Side-chain requirements of a minibinder directed at a flavin reductase

The target was a flavin reductase from Pseudomonadota, possibly represented by a single domain. Its binding site comprised a largely hydrophobic stretch of β-strand, a neighbouring helix and the adjoining loops.

Target sequence: MADPIPSVAPELITAFKGAMRRLAATVTVISTGDGSERHGMTATAVTSVTTDPPALLICVNKTASLHPVLATGTRFCVNLLKDSHAEVAGAFGGRLQGPERFGTGDWASNAHGVPYLTDAQANLFCRVDALMLYGTHTIFVGLVEDVRLFGDISPLIYQDGRYIKAS

Starting sequence of the 80-residue minibinder: SLTIKAIAQNKEDRKIVKKYIKNRLEKYGIDFSDYKDSDDFSEETFKEFLDFVESKGPKVDMEKIELGGRKSISVIVRVD

A model of the two together, with the target as the first chain:
Amino acid sequence: MADPIPSVAPELITAFKGAMRRLAATVTVISTGDGSERHGMTATAVTSVTTDPPALLICVNKTASLHPVLATGTRFCVNLLKDSHAEVAGAFGGRLQGPERFGTGDWASNAHGVPYLTDAQANLFCRVDALMLYGTHTIFVGLVEDVRLFGDISPLIYQDGRYIKAS
Amino acid sequence: SLTIKAIAQNKEDRKIVKKYIKNRLEKYGIDFSDYKDSDDFSEETFKEFLDFVESKGPKVDMEKIELGGRKSISVIVRVD
Repeated sequence: MADPIPSVAPELITAFKGAMRRLAATVTVISTGDGSERHGMTATAVTSVTTDPPALLICVNKTASLHPVLATGTRFCVNLLKDSHAEVAGAFGGRLQGPERFGTGDWASNAHGVPYLTDAQANLFCRVDALMLYGTHTIFVGLVEDVRLFGDISPLIYQDGRYIKAS
Repeated sequence: SLTIKAIAQNKEDRKIVKKYIKNRLEKYGIDFSDYKDSDDFSEETFKEFLDFVESKGPKVDMEKIELGGRKSISVIVRVD
């Protein structure tokens, strides 16, 4: 017998997708740049890892245009979207392509050339510290180097295929 | 100091991990000018790359493991 991934019943895949639609998550945009090109994608697969040192992880599809840039071990920003940022989420979530996406929202660059959304709830500036390639995706561990906070806590939430507000 | 951690599950993963390790070590000051690169990313060639890395001073731990029913290689590279 070949040594492939074990066979998975279609019913399990359907149930897994159904379970994940119930999971509510703050919408983010992951952004990176090298001073000449900017890349970004809407993402919800972001979570804190530890505070010693401050670290988070992100899960990125290997086919995403952002992936080869992150895989060089470079810097990126996690932009926590606020409840008024649904248009930004849409632009980076497939409505727009390439550099056109950065025309939605108010973007600046930090000292390392990393783009960030100036009025996001928070910007977490990271560098890639570890990666785990797993199936169709890569888990990137980001070491947090700087944080910006803006305004009150007011997240844009994604659940069951919809953008919603926390309250 | 520097610690680099990566996991690869196939030939294409090893290509990415090799680039990642090389880039991180070069930025840290490790010289790769005498490395004879290859477009072959077999387990054997990947191990040869890791042996080269170790010859330059870093300590390398490589372990074959299973993740999700797939044979995988876990790599840790340390520079004190």

All structures and binding effects described here were predicted by computation, and none was measured experimentally.

In the starting model, the binder's first strand paired with the backbone of target L131 and L133, while its first helix contacted the same strand and nearby loops. Each mutant was built on and compared with the current lead, the best design up to that point, which was initially the starting sequence.

1. With I7R and Q9K present, the binder's hold on the target was predicted to loosen. In the lead, binder I7 had paired with the target strand and packed against M132, while binder Q9, in the following loop, lay against target Y134 and hydrogen-bonded to the G135 backbone. The mutant could not be placed reliably and was discarded. Positive charges may have suited this nonpolar surface poorly.

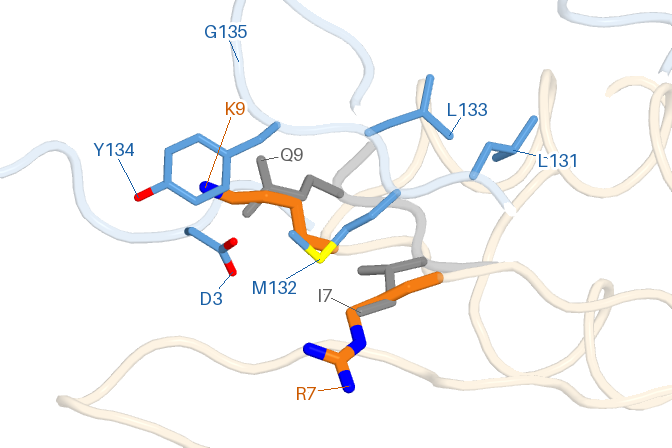
I7R and Q9K near target L131 to G135, with old side chains in gray, new ones in orange and target residues in blue. Each close-up shows one of several predicted models, with close polar atoms joined by dashes; the discussion ignores those that don't recur across predictions.

2. The pair R24N and I30V was computed to be neutral for binding. Asparagine in the binder's first helix removed a positive charge close to target R127 and only grazed T72 and G73. Binder loop position 30 made no lasting contact in either form. Although binder K5 gained a salt bridge to target D129 and packing against A130, no clear advantage followed, and the lead was unchanged.

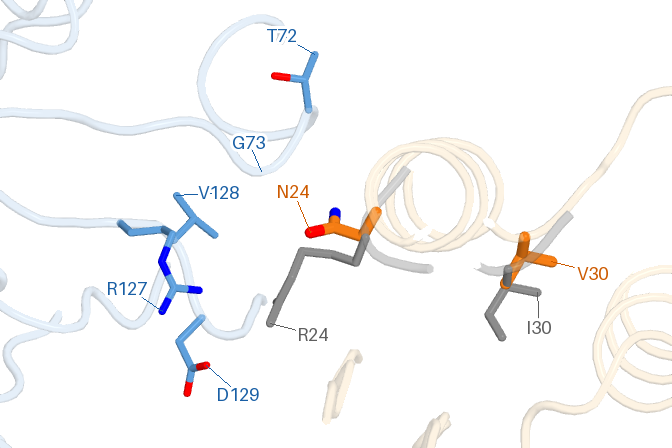
R24N and I30V, shown with target T72, G73, R127 and D129.

3. Within the binding region, I7L and D13R disfavored predicted binding. Binder D13, on the first helix, had formed a salt bridge with target K62 and rested on L133, so arginine plausibly replaced attraction with repulsion. Leucine also removed the strand-favoring β-branch at binder position 7. Neither explanation could be checked without a dependable pose, and the pair was dropped.

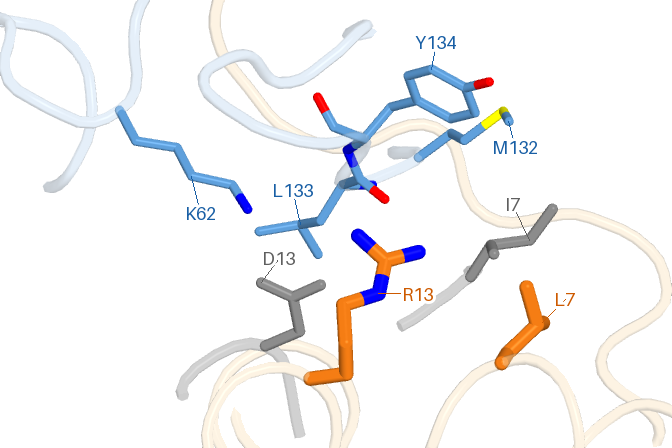
I7L and D13R laid onto the earlier design's pose, beside target K62, M132 and L133.

4. The mutant carrying D13S and Y20T was classed as lowering predicted affinity and was not kept. Binder Y20 had reached from the first helix to cover target G73, V128 and L131, hydrogen-bonding to the backbone of D129 and A130. The new arrangement was uncertain, but threonine was probably too short to fill that space, and serine could not form the salt bridge to target K62.

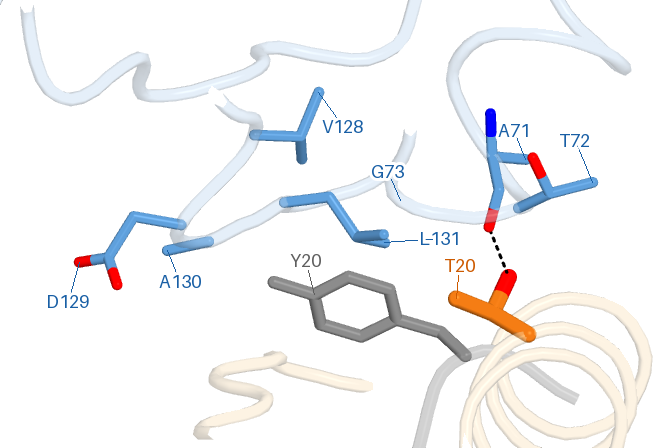
Y20T beside target G73 and V128 to L131.

5. Predicted affinity after Q9I and R70A was about unchanged. These substitutions removed the amide that had lain by target Y134 and G135, and the third-strand arginine that had touched target I5. Neither side chain appeared essential, although the lack of a trustworthy pose left this reading in doubt. The lead was retained.

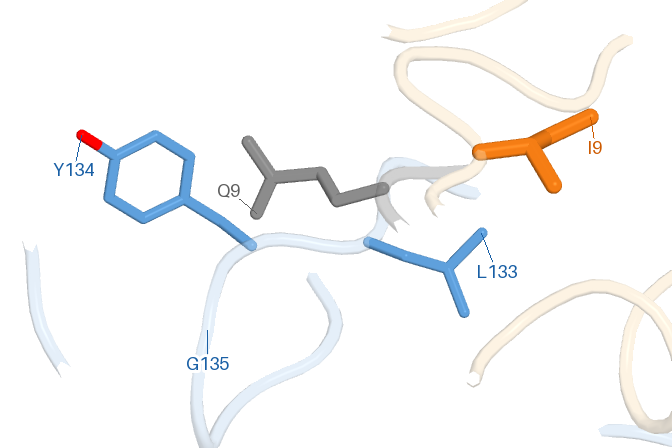
Q9I beside target L133, Y134 and G135.

6. With Q9H and N23R, the modelled hold on the target loosened. Binder N23, in the first helix, had hydrogen-bonded to the backbone of target T72, as binder Q9 had to that of G135. Side chains of different shape and reach may have disrupted these bonds, but no reliable arrangement emerged to show it. Both substitutions were set aside.

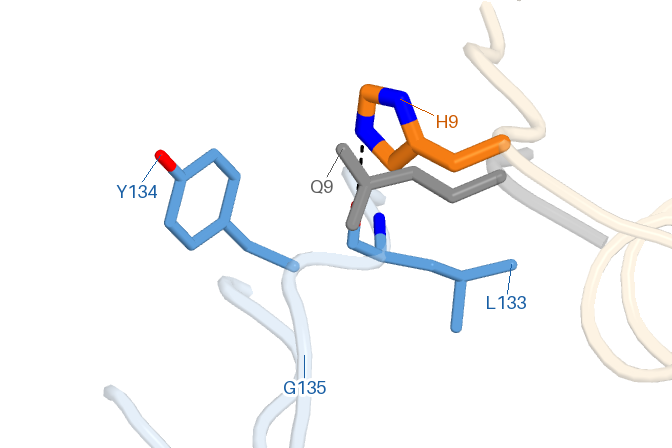
Q9H beside target L133, Y134 and G135.

7. When Y20L and K71Q were present, binding was expected to hold at about the same level. Binder L20 lacked the tyrosine's hydrogen bonds but packed against target T72 and L131, suggesting that a sizeable hydrophobic group could suffice. Binder Q71, on the third strand, lost a marginal contact with target D3, while binder K5 engaged target D129 and A130. Neither substitution was carried forward.

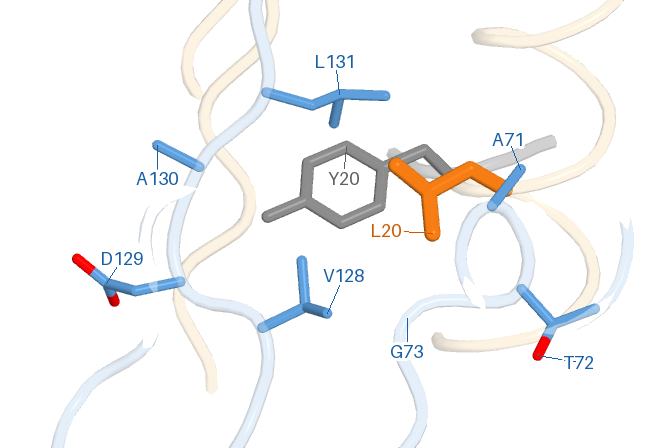
Y20L among target T72, G73, V128 and L131.

8. The combination of D13Y and Y20R was predicted to be unfavorable for binding and was rejected. It removed the acidic partner of target K62 and put a charge where the binder's ring had covered target V128 and L131. Either change could have been costly, and the mutant's position on the target remained unresolved.

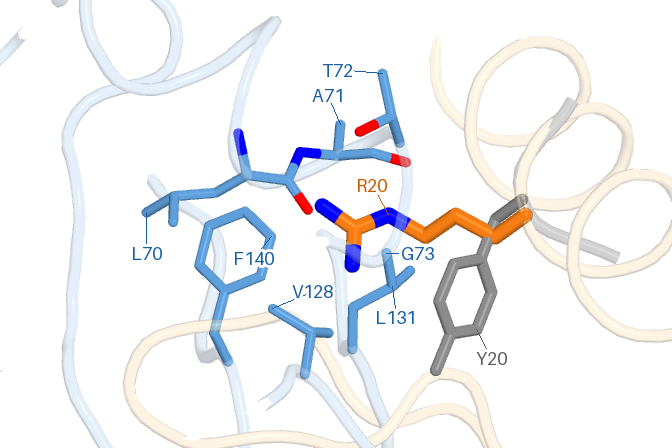
Y20R laid onto the earlier design's pose, near target L70, V128, L131 and F140.

9. In the binder's second and third strands, L67F and R70M had a neutral influence on computed binding. Leucine had only brushed target M132 and Y134, and arginine had lain against target I5. Both replacements packed against Y134, while binder Y20 lost its hydrogen bond to target A130. The added nonpolar contact brought no evident net benefit, so the lead stood.

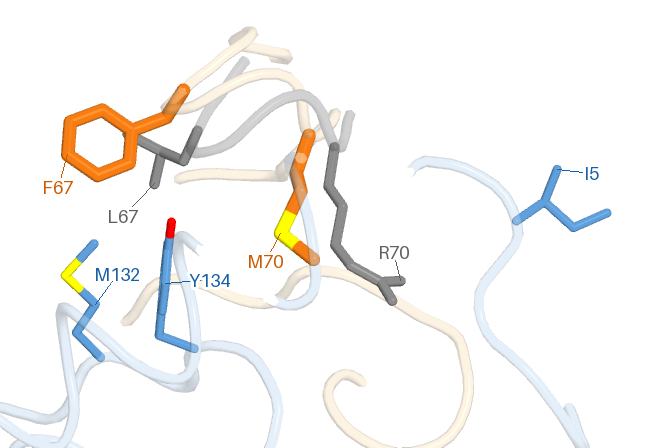
L67F and R70M with target I5, M132 and Y134.

10. The mutant combining I16W, K27R, L67M and R70P was predicted to be strongly affinity-enhancing and became the current lead. On the first helix, binder I16 had packed only against target L133, whereas tryptophan also spanned H67, P68 and A71. Binder R27 hydrogen-bonded to the backbone of target T72 and G73, where lysine had made no stable contact. Binder M67 and P70 lacked persistent contacts. The pose shifted, bringing binder Q9, K19 and N23 against target M132, P68 and T72, respectively, and breaking the hydrogen bonds from binder K5 and Q9 to target L131 and G135. The new helix contacts were the likeliest source of the gain, although no substitution was tested alone.

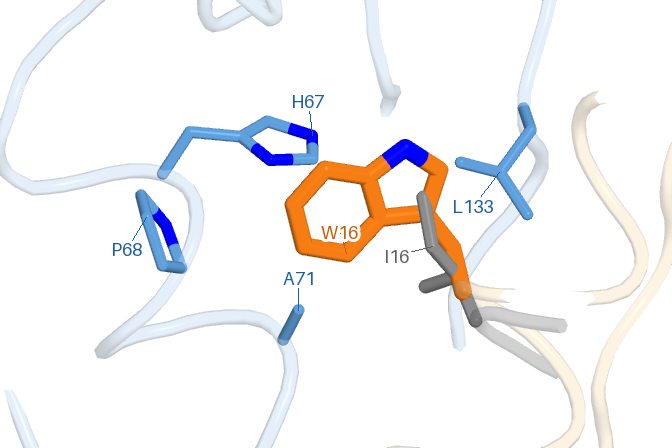
I16W with target H67, P68, A71 and L133.

11. Predicted affinity after A8G and P70R improved, and both were carried forward. Glycine in the first strand gave up most of alanine's contact with target L133, while the restored arginine hydrogen-bonded to target Y134. Binder K5 recovered its backbone pairing with target L131, although the packing of binder Q9 on M132 and K19 on P68 was lost. Removing the methyl group may have let the strands settle together, but replacing proline, which suits strands poorly, could equally have helped.

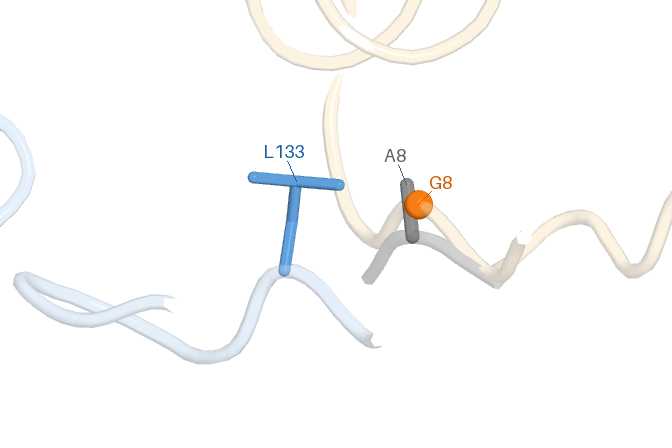
A8G beside target L133.

12. With G8W and Y20L, the predicted hold loosened greatly, and the lead was kept. Binder W8 packed against target L133. Binder L20 retained contact with target L131 and formed a backbone hydrogen bond with A71, but lost the ring's other packing and its bonds to D129 and A130. New packing of binder K19 and R70 on target A71 and Y134 did not compensate. Because Y20L had been tolerated in mutant 7, bulk at position 8 was the more probable cause, although the background differed.

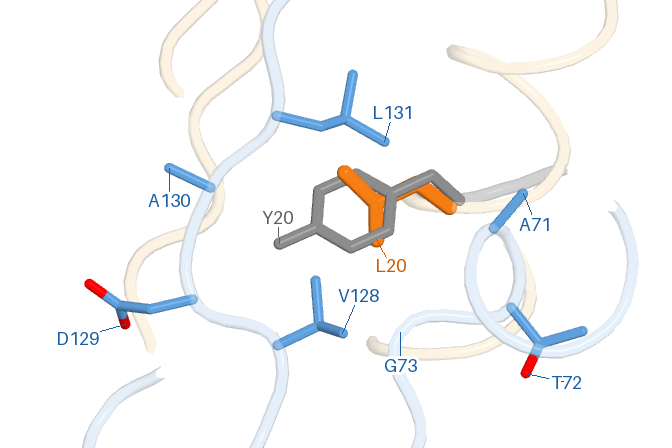
Y20L with target A71, G73 and V128 to L131.

13. Once Q9Y and N10I were present, the binder's hold was expected to weaken sharply. In the loop after the first strand, Y9 kept contact with target Y134 and added M132, while I10 traded a faint contact with target K62 for packing against P4. These contacts did not explain the loss, though the loop may have needed polar character. The pair was discarded.

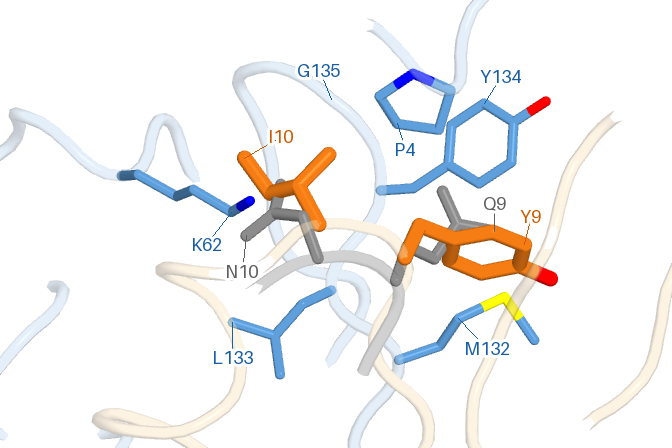
Q9Y and N10I with target P4, K62, M132 and Y134.

14. Together, K19I and Y20F were computed to be favorable for binding and entered the lead. Binder I19 packed against target T72, which lysine had only skimmed. Binder F20 lost the tyrosine's hydrogen bonds but lay against target G73, V128, A130 and L131, suggesting that the ring mattered more than the hydroxyl. Elsewhere, binder Q9 and R24 gained hydrogen bonds to the backbone of target G135 and D129, and binder M67 met target M132.

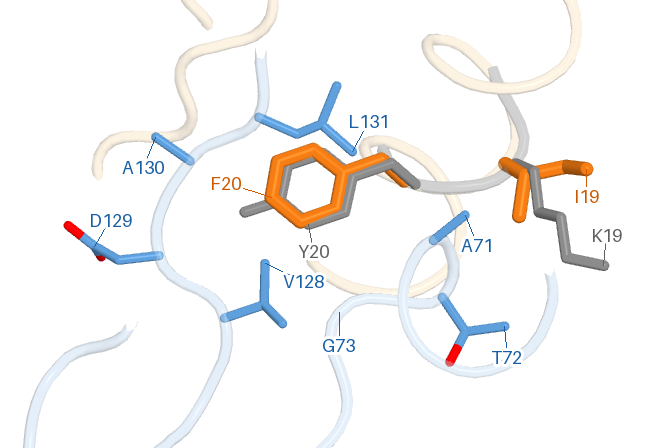
K19I and Y20F with target T72, G73 and V128 to L131.

15. Within the binder's first strand, I7V and G8A disfavored modelled binding and were not adopted. Valine preserved the backbone pairing and the contact with target M132, while alanine lost glycine's slight contact with L133. Binder M67 no longer packed against target M132 and Y134, although binder R70 reached target I5. Small changes in the strand may thus have disturbed the packing beside it.

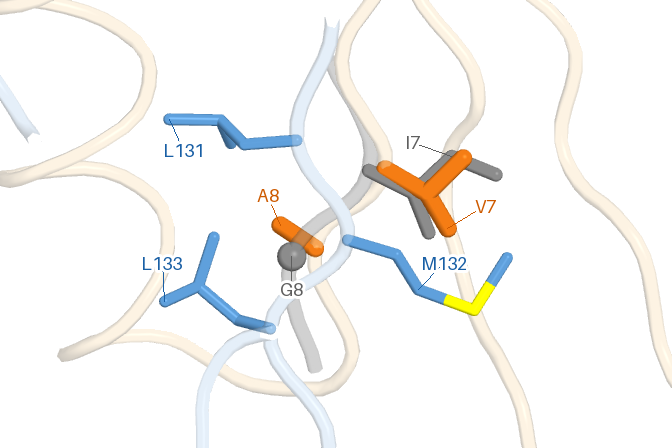
I7V and G8A along target L131, M132 and L133.

The best design overall was mutant 14, which carried A8G, I16W, K19I, Y20F, K27R and L67M. It was predicted to bind far better than the starting design, with a confidently modelled interface.

Final sequence: SLTIKAIGQNKEDRKWVKIFIKNRLERYGIDFSDYKDSDDFSEETFKEFLDFVESKGPKVDMEKIEMGGRKSISVIVRVD

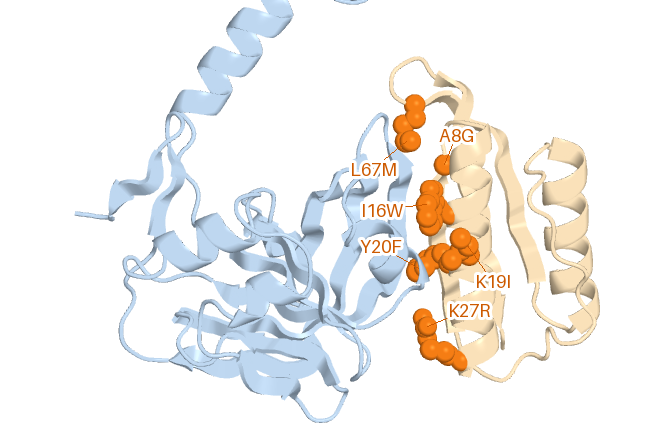
The final complex, with the target in pale blue, the binder in pale orange and side chains that differ from the start as orange spheres.

Taken together, the predictions favored a binder strand paired through K5 and I7 with target L131 and L133, with isoleucine against target M132, glycine at position 8 and binder M67 alongside. On the binder's helix, they favored an acid at 13 facing target K62, a large aromatic at 16 bridging the target's helix and strand, and a nonpolar group at 19 against target T72. A hydrophobic ring at 20 covered target V128 and L131, and arginine at 27 reached the backbone of target T72 and G73. Because substitutions were made in combination, these preferences remained inferences. The changes to avoid, as judged from the poorer predictions, were positive charge at binder position 7, 13 or 20, replacement of I7 even by similar residues, loss of the acid at 13, bulk at 8, and hydrophobic residues at 9 and 10 together.